The starting design is a helical minibinder of 94 residues, set against an N4 Gp49/Sf6 Gp66 family protein from Hyphomicrobiales.

Target sequence: MVDGTDLARAHASADETKLETELQAKGLTAPRLTPDLIDACIVSEAYHVFPGTTLTVCALTLRNGFIVTGTSAAASPENFDRSIGEQIARKNAREQIWAFEGYLLRERLSAAQAEARGQDDAVRVA

Starting binder: GKLTKPQEEFIEVGKKLAKLMAKESPELGKILAEQVKVLRKLLEKEYEKFNSKELSDENFKKVKKQIEEKKKSPEGLVEAIQIFQNFQQKILMS

The two are predicted to dock like this:
């Protein structure tokens, strides 16, 4: 697939790193999705402009096989630009990844908690 | 794992939306169809986890009605797909 988003370009900025450090200092340490993790989830993108409209849909395929979608629409046909419409639709699709990856993060936390309890049991037996 | 009747009906809604989307865009139709396959496999693998009240008869009927009303136009079709995906997320997040 053509990379409309180069995953290698998704870097955490120094400001984002500083925020993470501050959150940890305040005890806000629950695992969370980061911009780098979000962009790493995207394996392909596809677009469609509905004929006779200004409606653009973007579908981002995630590494787990799910997709997220986003849309854009210009208020009037004279303001429509395909490239801008695609950029907005993609941005809106990308925003949906937070909700989807939030589910996956909770699954990893639940599995880690179950593993820690099993590890405690193994220590007691041994 | 086997799907419950409400889960089978939800998957069928997704398949129908993928078919409608394929008329507009074969590429997006294929992408949506693959998502429905992934969802089915996940529901089968984790049946106990996802047989929640979110797929209760009342909630499913409301979502299905909204989807049927919206999918009659191109703008409505995209909205119907997003309704489907939002309900999917509620099931997976519950």

The binder's first, second and fourth helices lie across the target's strands, from His48 and Phe50 on one side to Phe66 and Ile67 on the other. The end of the fourth helix reaches a target helix bearing Phe100 and Tyr103. All structures and binding outcomes here come from computer prediction, and none is measured. Each round makes its swaps in the parent, the best binder so far.

## Round 1: Leu39 and Gln82

Would ordering Leu39→His with Gln82→Val give us a better binder? No, the prediction is a worse one. In the parent, Leu39 only grazes the target's Phe66, and Gln82 grazes the target strand from Thr69 to Thr71. The variant has no reliable pose, and such light contacts do not explain the loss. We keep the starting design.

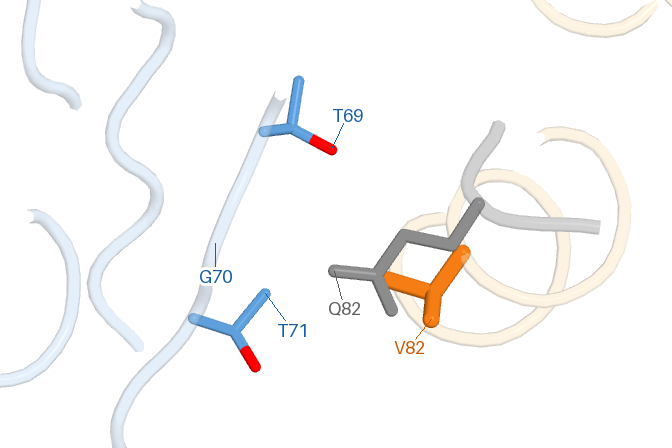
Gln82→Val beside the target's Thr69, Gly70 and Thr71, with the old side chain gray, the new one orange and target residues blue. In every panel, a dashed line is a polar contact in that particular model; the text follows the consensus of the predictions, so the two can differ.

## Round 2: Val38 and Pro74

What do Val38→Ala and Pro74→Ala do to affinity? They are predicted to reduce it. Val38 covers the target's Gly65 and Phe66, whereas alanine reaches only Phe66. Ala74 merely brushes the target's Phe50, where proline sat firmly, and the fourth helix loses packing on the target's Phe66 and Phe100. The smaller side chains probably leave too little nonpolar surface in contact, and the parent stays.

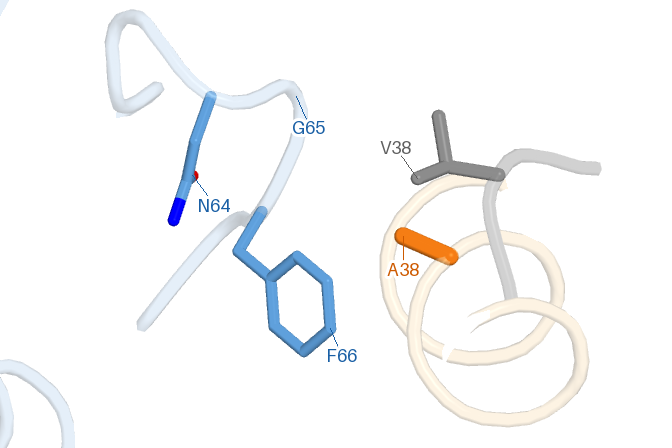
Val38→Ala beside the target's Asn64, Gly65 and Phe66.

## Round 3: Glu27, Leu28 and Lys49

Say we engineer in Glu27→Asp, Leu28→Lys and Lys49→Arg: gain, loss or no real change? A large predicted loss, so the parent stays. Its Glu27 rests on the target's Ala46, Leu28 on Ala46, His48 and Val57, and Lys49 forms a salt bridge with the target's Glu107. The variant cannot be placed with confidence. Burying lysine's charge in leucine's largely nonpolar site is a plausible cause, though untested alone.

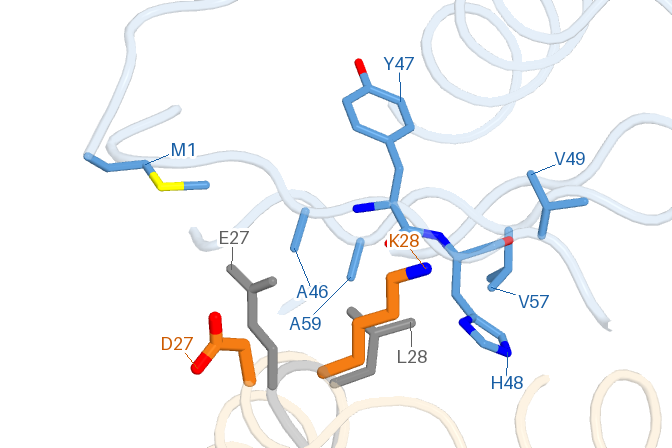
Leu28→Lys and Glu27→Asp, overlaid on the parent's pose, near the target's Ala46, His48 and Val57.

## Round 4: Leu32 and Glu75

Will the target be bound less tightly after Leu32→Val and Glu75→Gly? Yes, according to the model. Leu32 lightly touches the target's Ile67, and Glu75, in the fourth helix, leans on the target's Leu55. Glycine has no side chain to offer and tends to loosen helices, but without a trustworthy pose that explanation is a guess. Both swaps are dropped.

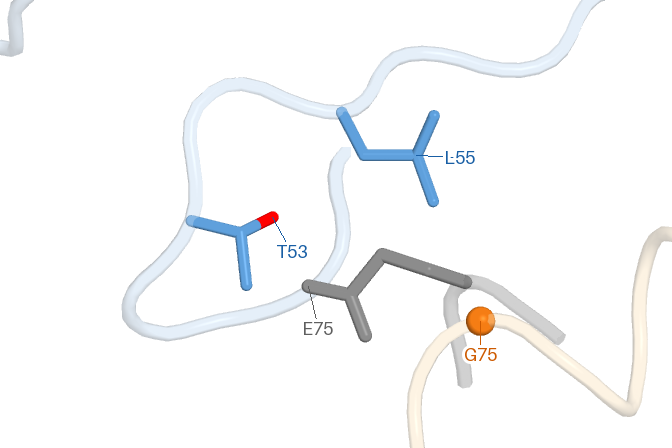
Glu75→Gly beside the target's Thr53 and Leu55.

## Round 5: Ile31 and Val38

Would Ile31→Leu with Val38→Ile give us a better binder? Yes, a better one is predicted, and it becomes the parent. Ile38 keeps valine's hold on the target's Gly65 and Phe66, with an extra carbon that may fill the space more snugly. Leu31 touches the target's Ile67 more lightly than isoleucine did, while neighboring Leu32 now packs against it. The gain belongs to the pair.

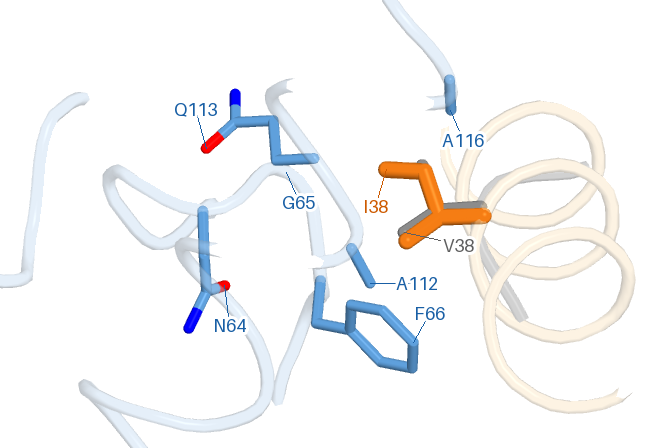
Val38→Ile beside the target's Gly65 and Phe66, with the old binder overlaid on the new pose.

## Round 6: Glu24, Gln35 and Leu39

What happens to affinity with Glu24→Ile, Gln35→His and Leu39→Ile? Predicted affinity falls sharply. The parent's Glu24 hydrogen-bonds to the target's His48 and Gln35 to the backbone of the target's Ile67, while Leu39 just skims Phe66. Isoleucine's side chain cannot hydrogen-bond, and histidine has a different reach from glutamine, so both links may be lost. No dependable pose emerges, and the parent stands.

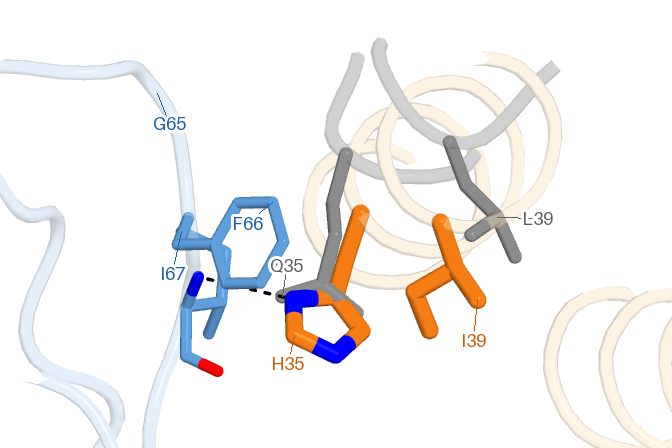
Gln35→His and Leu39→Ile near the target's Gly65, Phe66 and Ile67.

## Round 7: Glu46 and Gln89

Suppose we build in Glu46→Tyr and Gln89→Phe: does binding gain, lose or hold? The model sees no real change. Neither side chain at binder position 46 steadily touches the target. Phe89 retains glutamine's contact with the target's Phe100 and adds Ala99, so a ring seems to fit here without evident benefit. We stay with the parent.

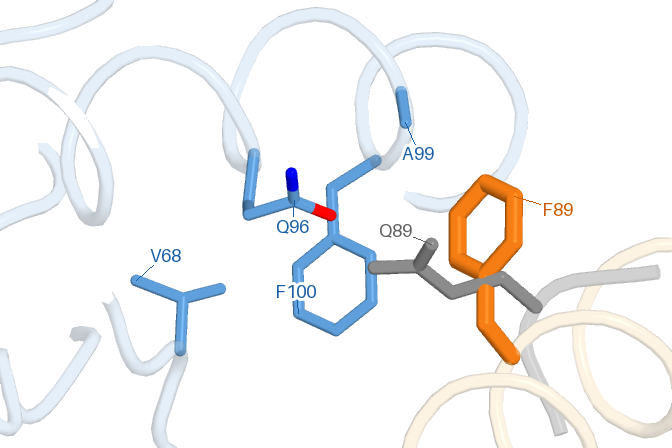
Gln89→Phe beside the target's Gln96, Ala99 and Phe100.

## Round 8: Glu24 and Ile38

Is the target held less tightly after Glu24→Tyr and Ile38→Tyr? Yes, binding is predicted to weaken, and neither swap is kept. Tyr24 lies against the target's His48 and Phe50 but lacks glutamate's hydrogen bond. Tyr38 covers the target's Gly65 and Phe66 as isoleucine did, while Leu32 slips off the target's Ile67. Despite some new contacts elsewhere, the rings apparently do not make up for what is lost.

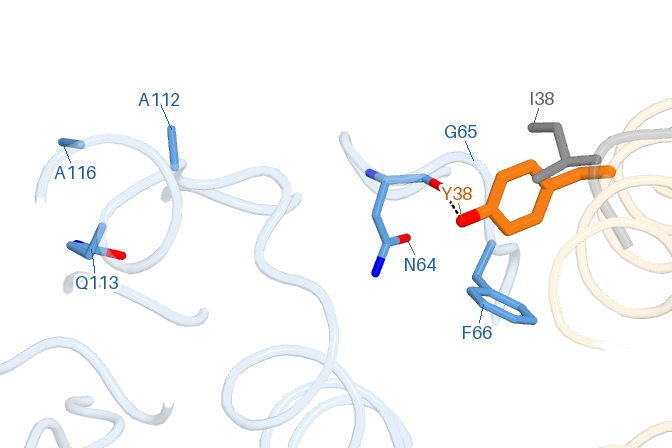
Ile38→Tyr beside the target's Asn64, Gly65 and Phe66.

## Round 9: Leu28 and Phe50

Would ordering Leu28→Ile with the binder's Phe50→Arg get us a better binder? Yes, by prediction, and this is the new parent. Leucine sits on the target's Ala46 and His48; isoleucine keeps Ala46 and trades His48 for Tyr47 and Ala59. Its branch near the backbone may suit these strands. Binder position 50 has no steady target contact before or after, though an indirect contribution remains possible.

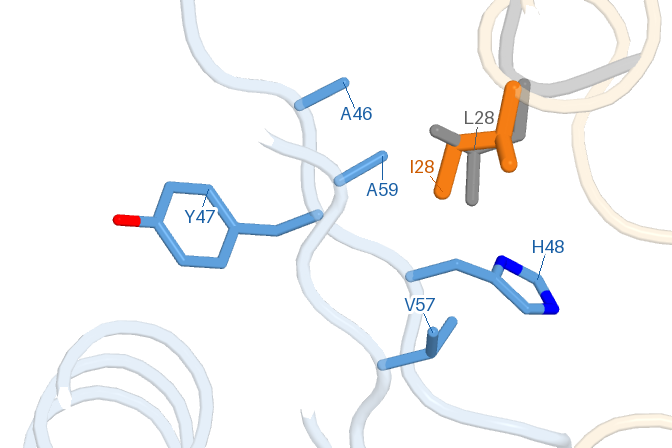
Leu28→Ile among the target's Ala46, Tyr47, His48 and Ala59.

## Round 10: Glu24 and Gln82

How do Glu24→Phe and Gln82→Phe affect affinity? They lower it in the model. In this parent, Glu24 hydrogen-bonds to the target's His48, and Gln82 to the target's Thr69. Phe24 preserves packing on the target's His48 and Phe50 without the bonds, and Phe82 only brushes the target's Gln96. Losing these polar links is the likely cost, so the parent remains.

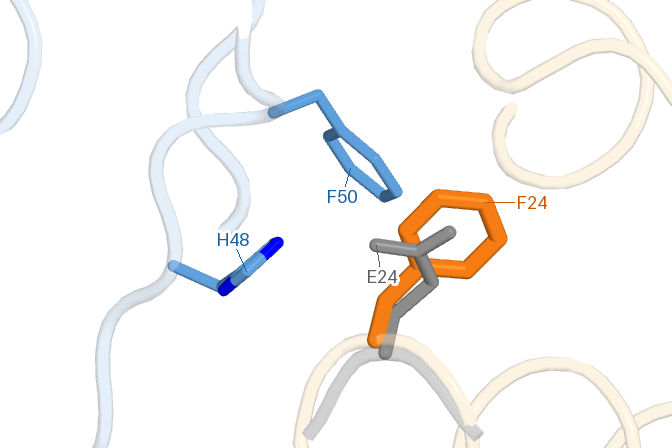
Glu24→Phe beside the target's His48 and Phe50, with the old binder overlaid on the new pose.

## Round 11: Gln35, Gln89 and Met93

Say we introduce Gln35→Val, Gln89→Glu and Met93→Tyr: gain, loss or neither? A predicted loss. Val35 packs on the target's Phe66 and Ile67 but cannot make glutamine's bond to the backbone. Glu89 brings a charge against the target's Phe100 and Tyr103, and Tyr93 presses on Tyr103, which methionine only grazed. The missing bond or the charge beside aromatic rings may outweigh the added packing. We discard all three.

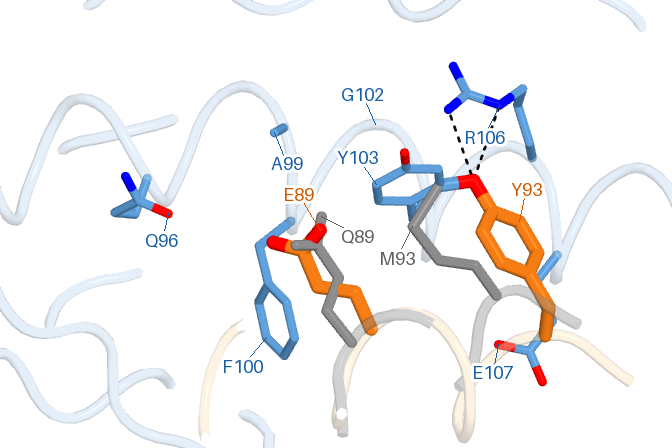
Met93→Tyr and Gln89→Glu near the target's Phe100, Tyr103 and Arg106.

## Round 12: Glu27 and Leu32

Will the target be bound less tightly after Glu27→Ala and Leu32→Arg? Yes, far less tightly, the model predicts, leaving the parent in place. Glu27 rests on the target's Ala46 and Leu32 on its Ile67, and the variant finds no convincing pose. Alanine shortens the reach and arginine puts a charge at a hydrophobic contact; either could be responsible.

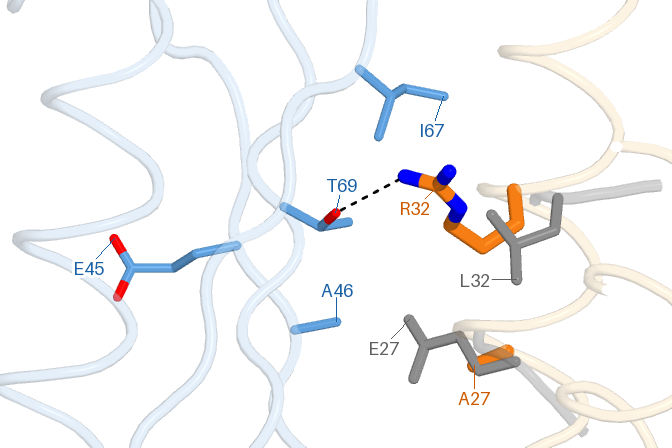
Leu32→Arg and Glu27→Ala near the target's Ala46, Ile67 and Thr69.

## Round 13: Leu32 and Ile38

Would Leu32→Tyr with Ile38→Leu make a better binder? No, it is predicted to be worse, and we set it aside. Tyr32 keeps leucine's contact with the target's Ile67 and extends to Thr69. Leu38 still meets the target's Gly65 but loses Phe66. Since leucine and isoleucine are the same size, that lost contact suggests shape matters here.

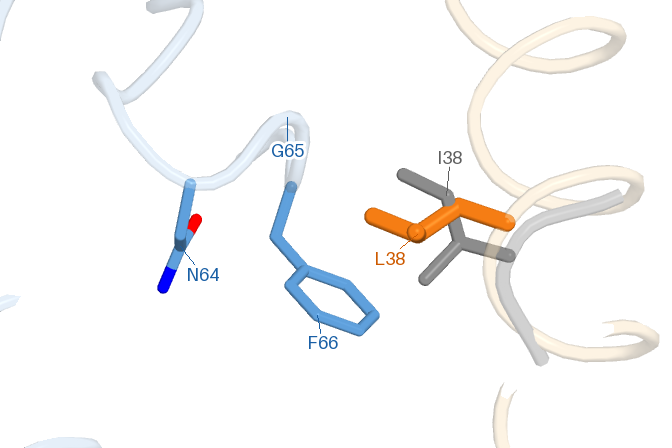
Ile38→Leu beside the target's Gly65 and Phe66, with the old binder overlaid on the new pose.

## Round 14: Leu31 and Leu77

What do Leu31→Lys and Leu77→Tyr do to affinity? The computed affinity drops, so the parent carries on. Lys31 keeps leucine's contact with the target's Ile67, packs on Ala46 and hydrogen-bonds to Ser44 and Thr61. Tyr77 loses leucine's faint touch on the target's Phe50, and Glu24 loses its backbone hydrogen bond with the target's His48. The new bonds may not repay the cost of partly burying a charge.

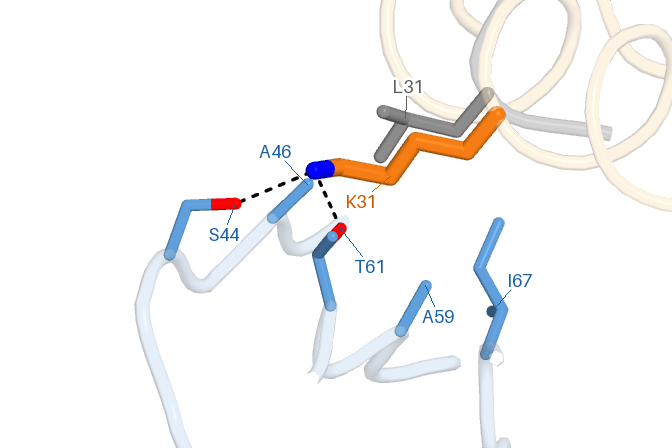
Leu31→Lys among the target's Ser44, Ala46, Thr61 and Ile67.

## Round 15: Met21 and Leu32

If we engineer in Met21→Ser and Leu32→Phe, is that a gain, a loss or no change? A large loss is predicted, and both are dropped. Met21 covers the target's His48 and Phe50, which small, polar serine probably cannot do. Phenylalanine may also crowd Leu32's spot on the target's Ile67, although tyrosine found room there. With no credible pose, the cause stays open.

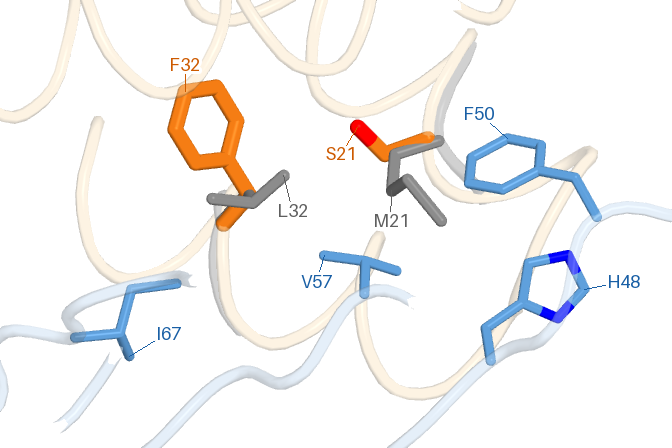
Met21→Ser and Leu32→Phe, overlaid on the parent's pose, near the target's His48, Phe50 and Ile67.

## Round 16: Gln89 and Leu92

Is the target bound less tightly after Gln89→Met and Leu92→Ala? No, the prediction is tighter binding, and the variant becomes the parent. Met89 keeps glutamine's contact with the target's Phe100 and also reaches Phe66, previously met by Leu92. Ala92 just brushes the target's Tyr103. Flexible, nonpolar methionine suits an aromatic patch, and the smaller alanine may give it room.

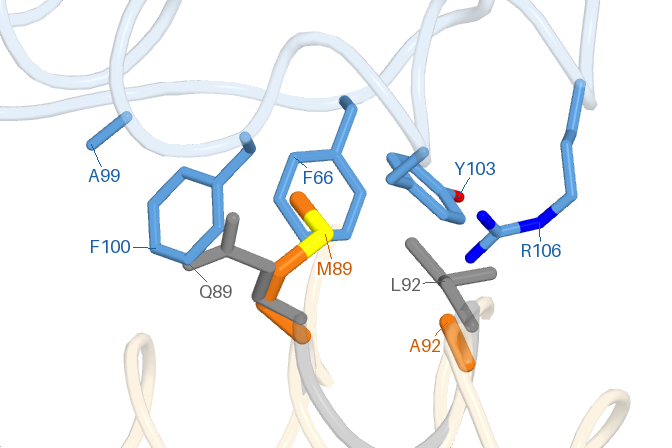
Gln89→Met and Leu92→Ala beside the target's Phe66, Phe100 and Tyr103.

## Round 17: Glu34 and Glu75

Would ordering Glu34→Arg with Glu75→Gln improve on the parent? No, the model gives an equivalent binder, so the parent stays. Arg34 skims the target's Thr61, Gly65 and Ile67, where glutamate had no steady contact, and Gln75 eases off the target's Leu55. These light contacts may matter little, or their effects may cancel.

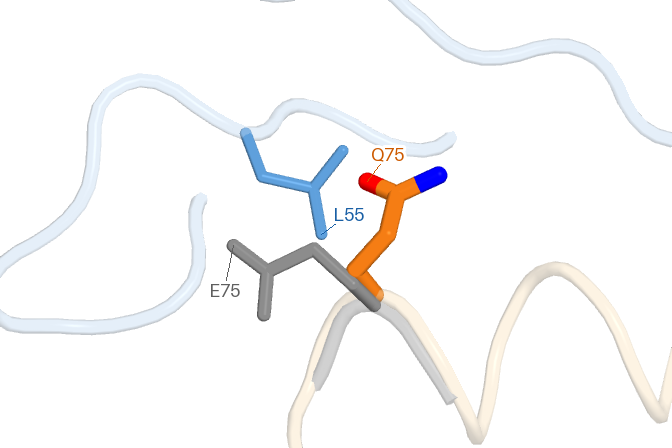
Glu75→Gln beside the target's Leu55.

## Round 18: Leu32, Gln85 and Asn86

What do Leu32→Ile, Gln85→Val and Asn86→Gln do to affinity? They are predicted to raise it, and all three are kept. Val85 gives up glutamine's hydrogen bond to the target's Thr69 and packs on Ile67, which Ile32 touches more lightly than leucine did. Gln86, a carbon longer than asparagine, turns a faint contact with the target's Gln96 into a hydrogen bond. Better-matched packing and reach may together explain the gain.

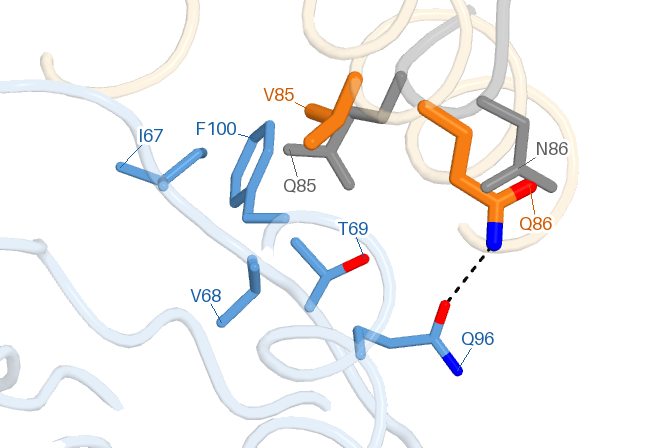
Gln85→Val and Asn86→Gln near the target's Ile67, Thr69 and Gln96.

## What this target wants

The round 18 design is the best overall, with a confidently modelled interface and far better predicted binding than the start. It carries Leu28→Ile, Ile31→Leu, Leu32→Ile, Val38→Ile, Phe50→Arg, Gln85→Val, Asn86→Gln, Gln89→Met and Leu92→Ala.

Final binder: GKLTKPQEEFIEVGKKLAKLMAKESPEIGKLIAEQVKILRKLLEKEYEKRNSKELSDENFKKVKKQIEEKKKSPEGLVEAIQIFVQFQMKIAMS

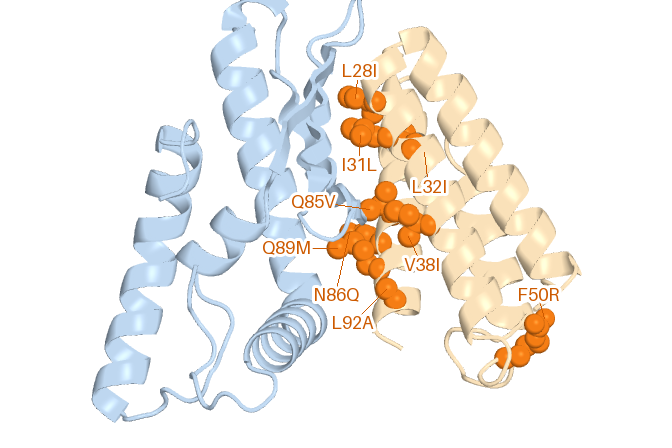
The whole final complex, with the target pale blue, the binder pale orange and side chains that differ from the start as orange spheres.

Because the swaps came in groups, each preference is an inference. The predictions favor medium-sized nonpolar side chains over the target's strands: Ile28 on Ala46 and Tyr47, Leu31 and Val85 on Ile67, and Ile38 on Gly65 and Phe66, with leucine or isoleucine at binder position 32. The binder's Met21, Pro74 and Val78 cover the target's Phe50. At the other end, the binder's Met89, a small Ala92 and Met93 meet the aromatic patch of Phe66, Phe100 and Tyr103.

The predictions also favor polar side chains that reach a partner: the binder's Glu24 to the target's His48, Gln35 to the backbone of Gly65 and Ile67, Gln82 to the backbone of Thr69, and Gln86 to Gln96. They weigh against replacing the binder's Glu24, Glu27, Gln35 or Gln82, putting charges at positions 28, 31, 32 or 89, and placing aromatic rings at 24, 32, 38 or 82.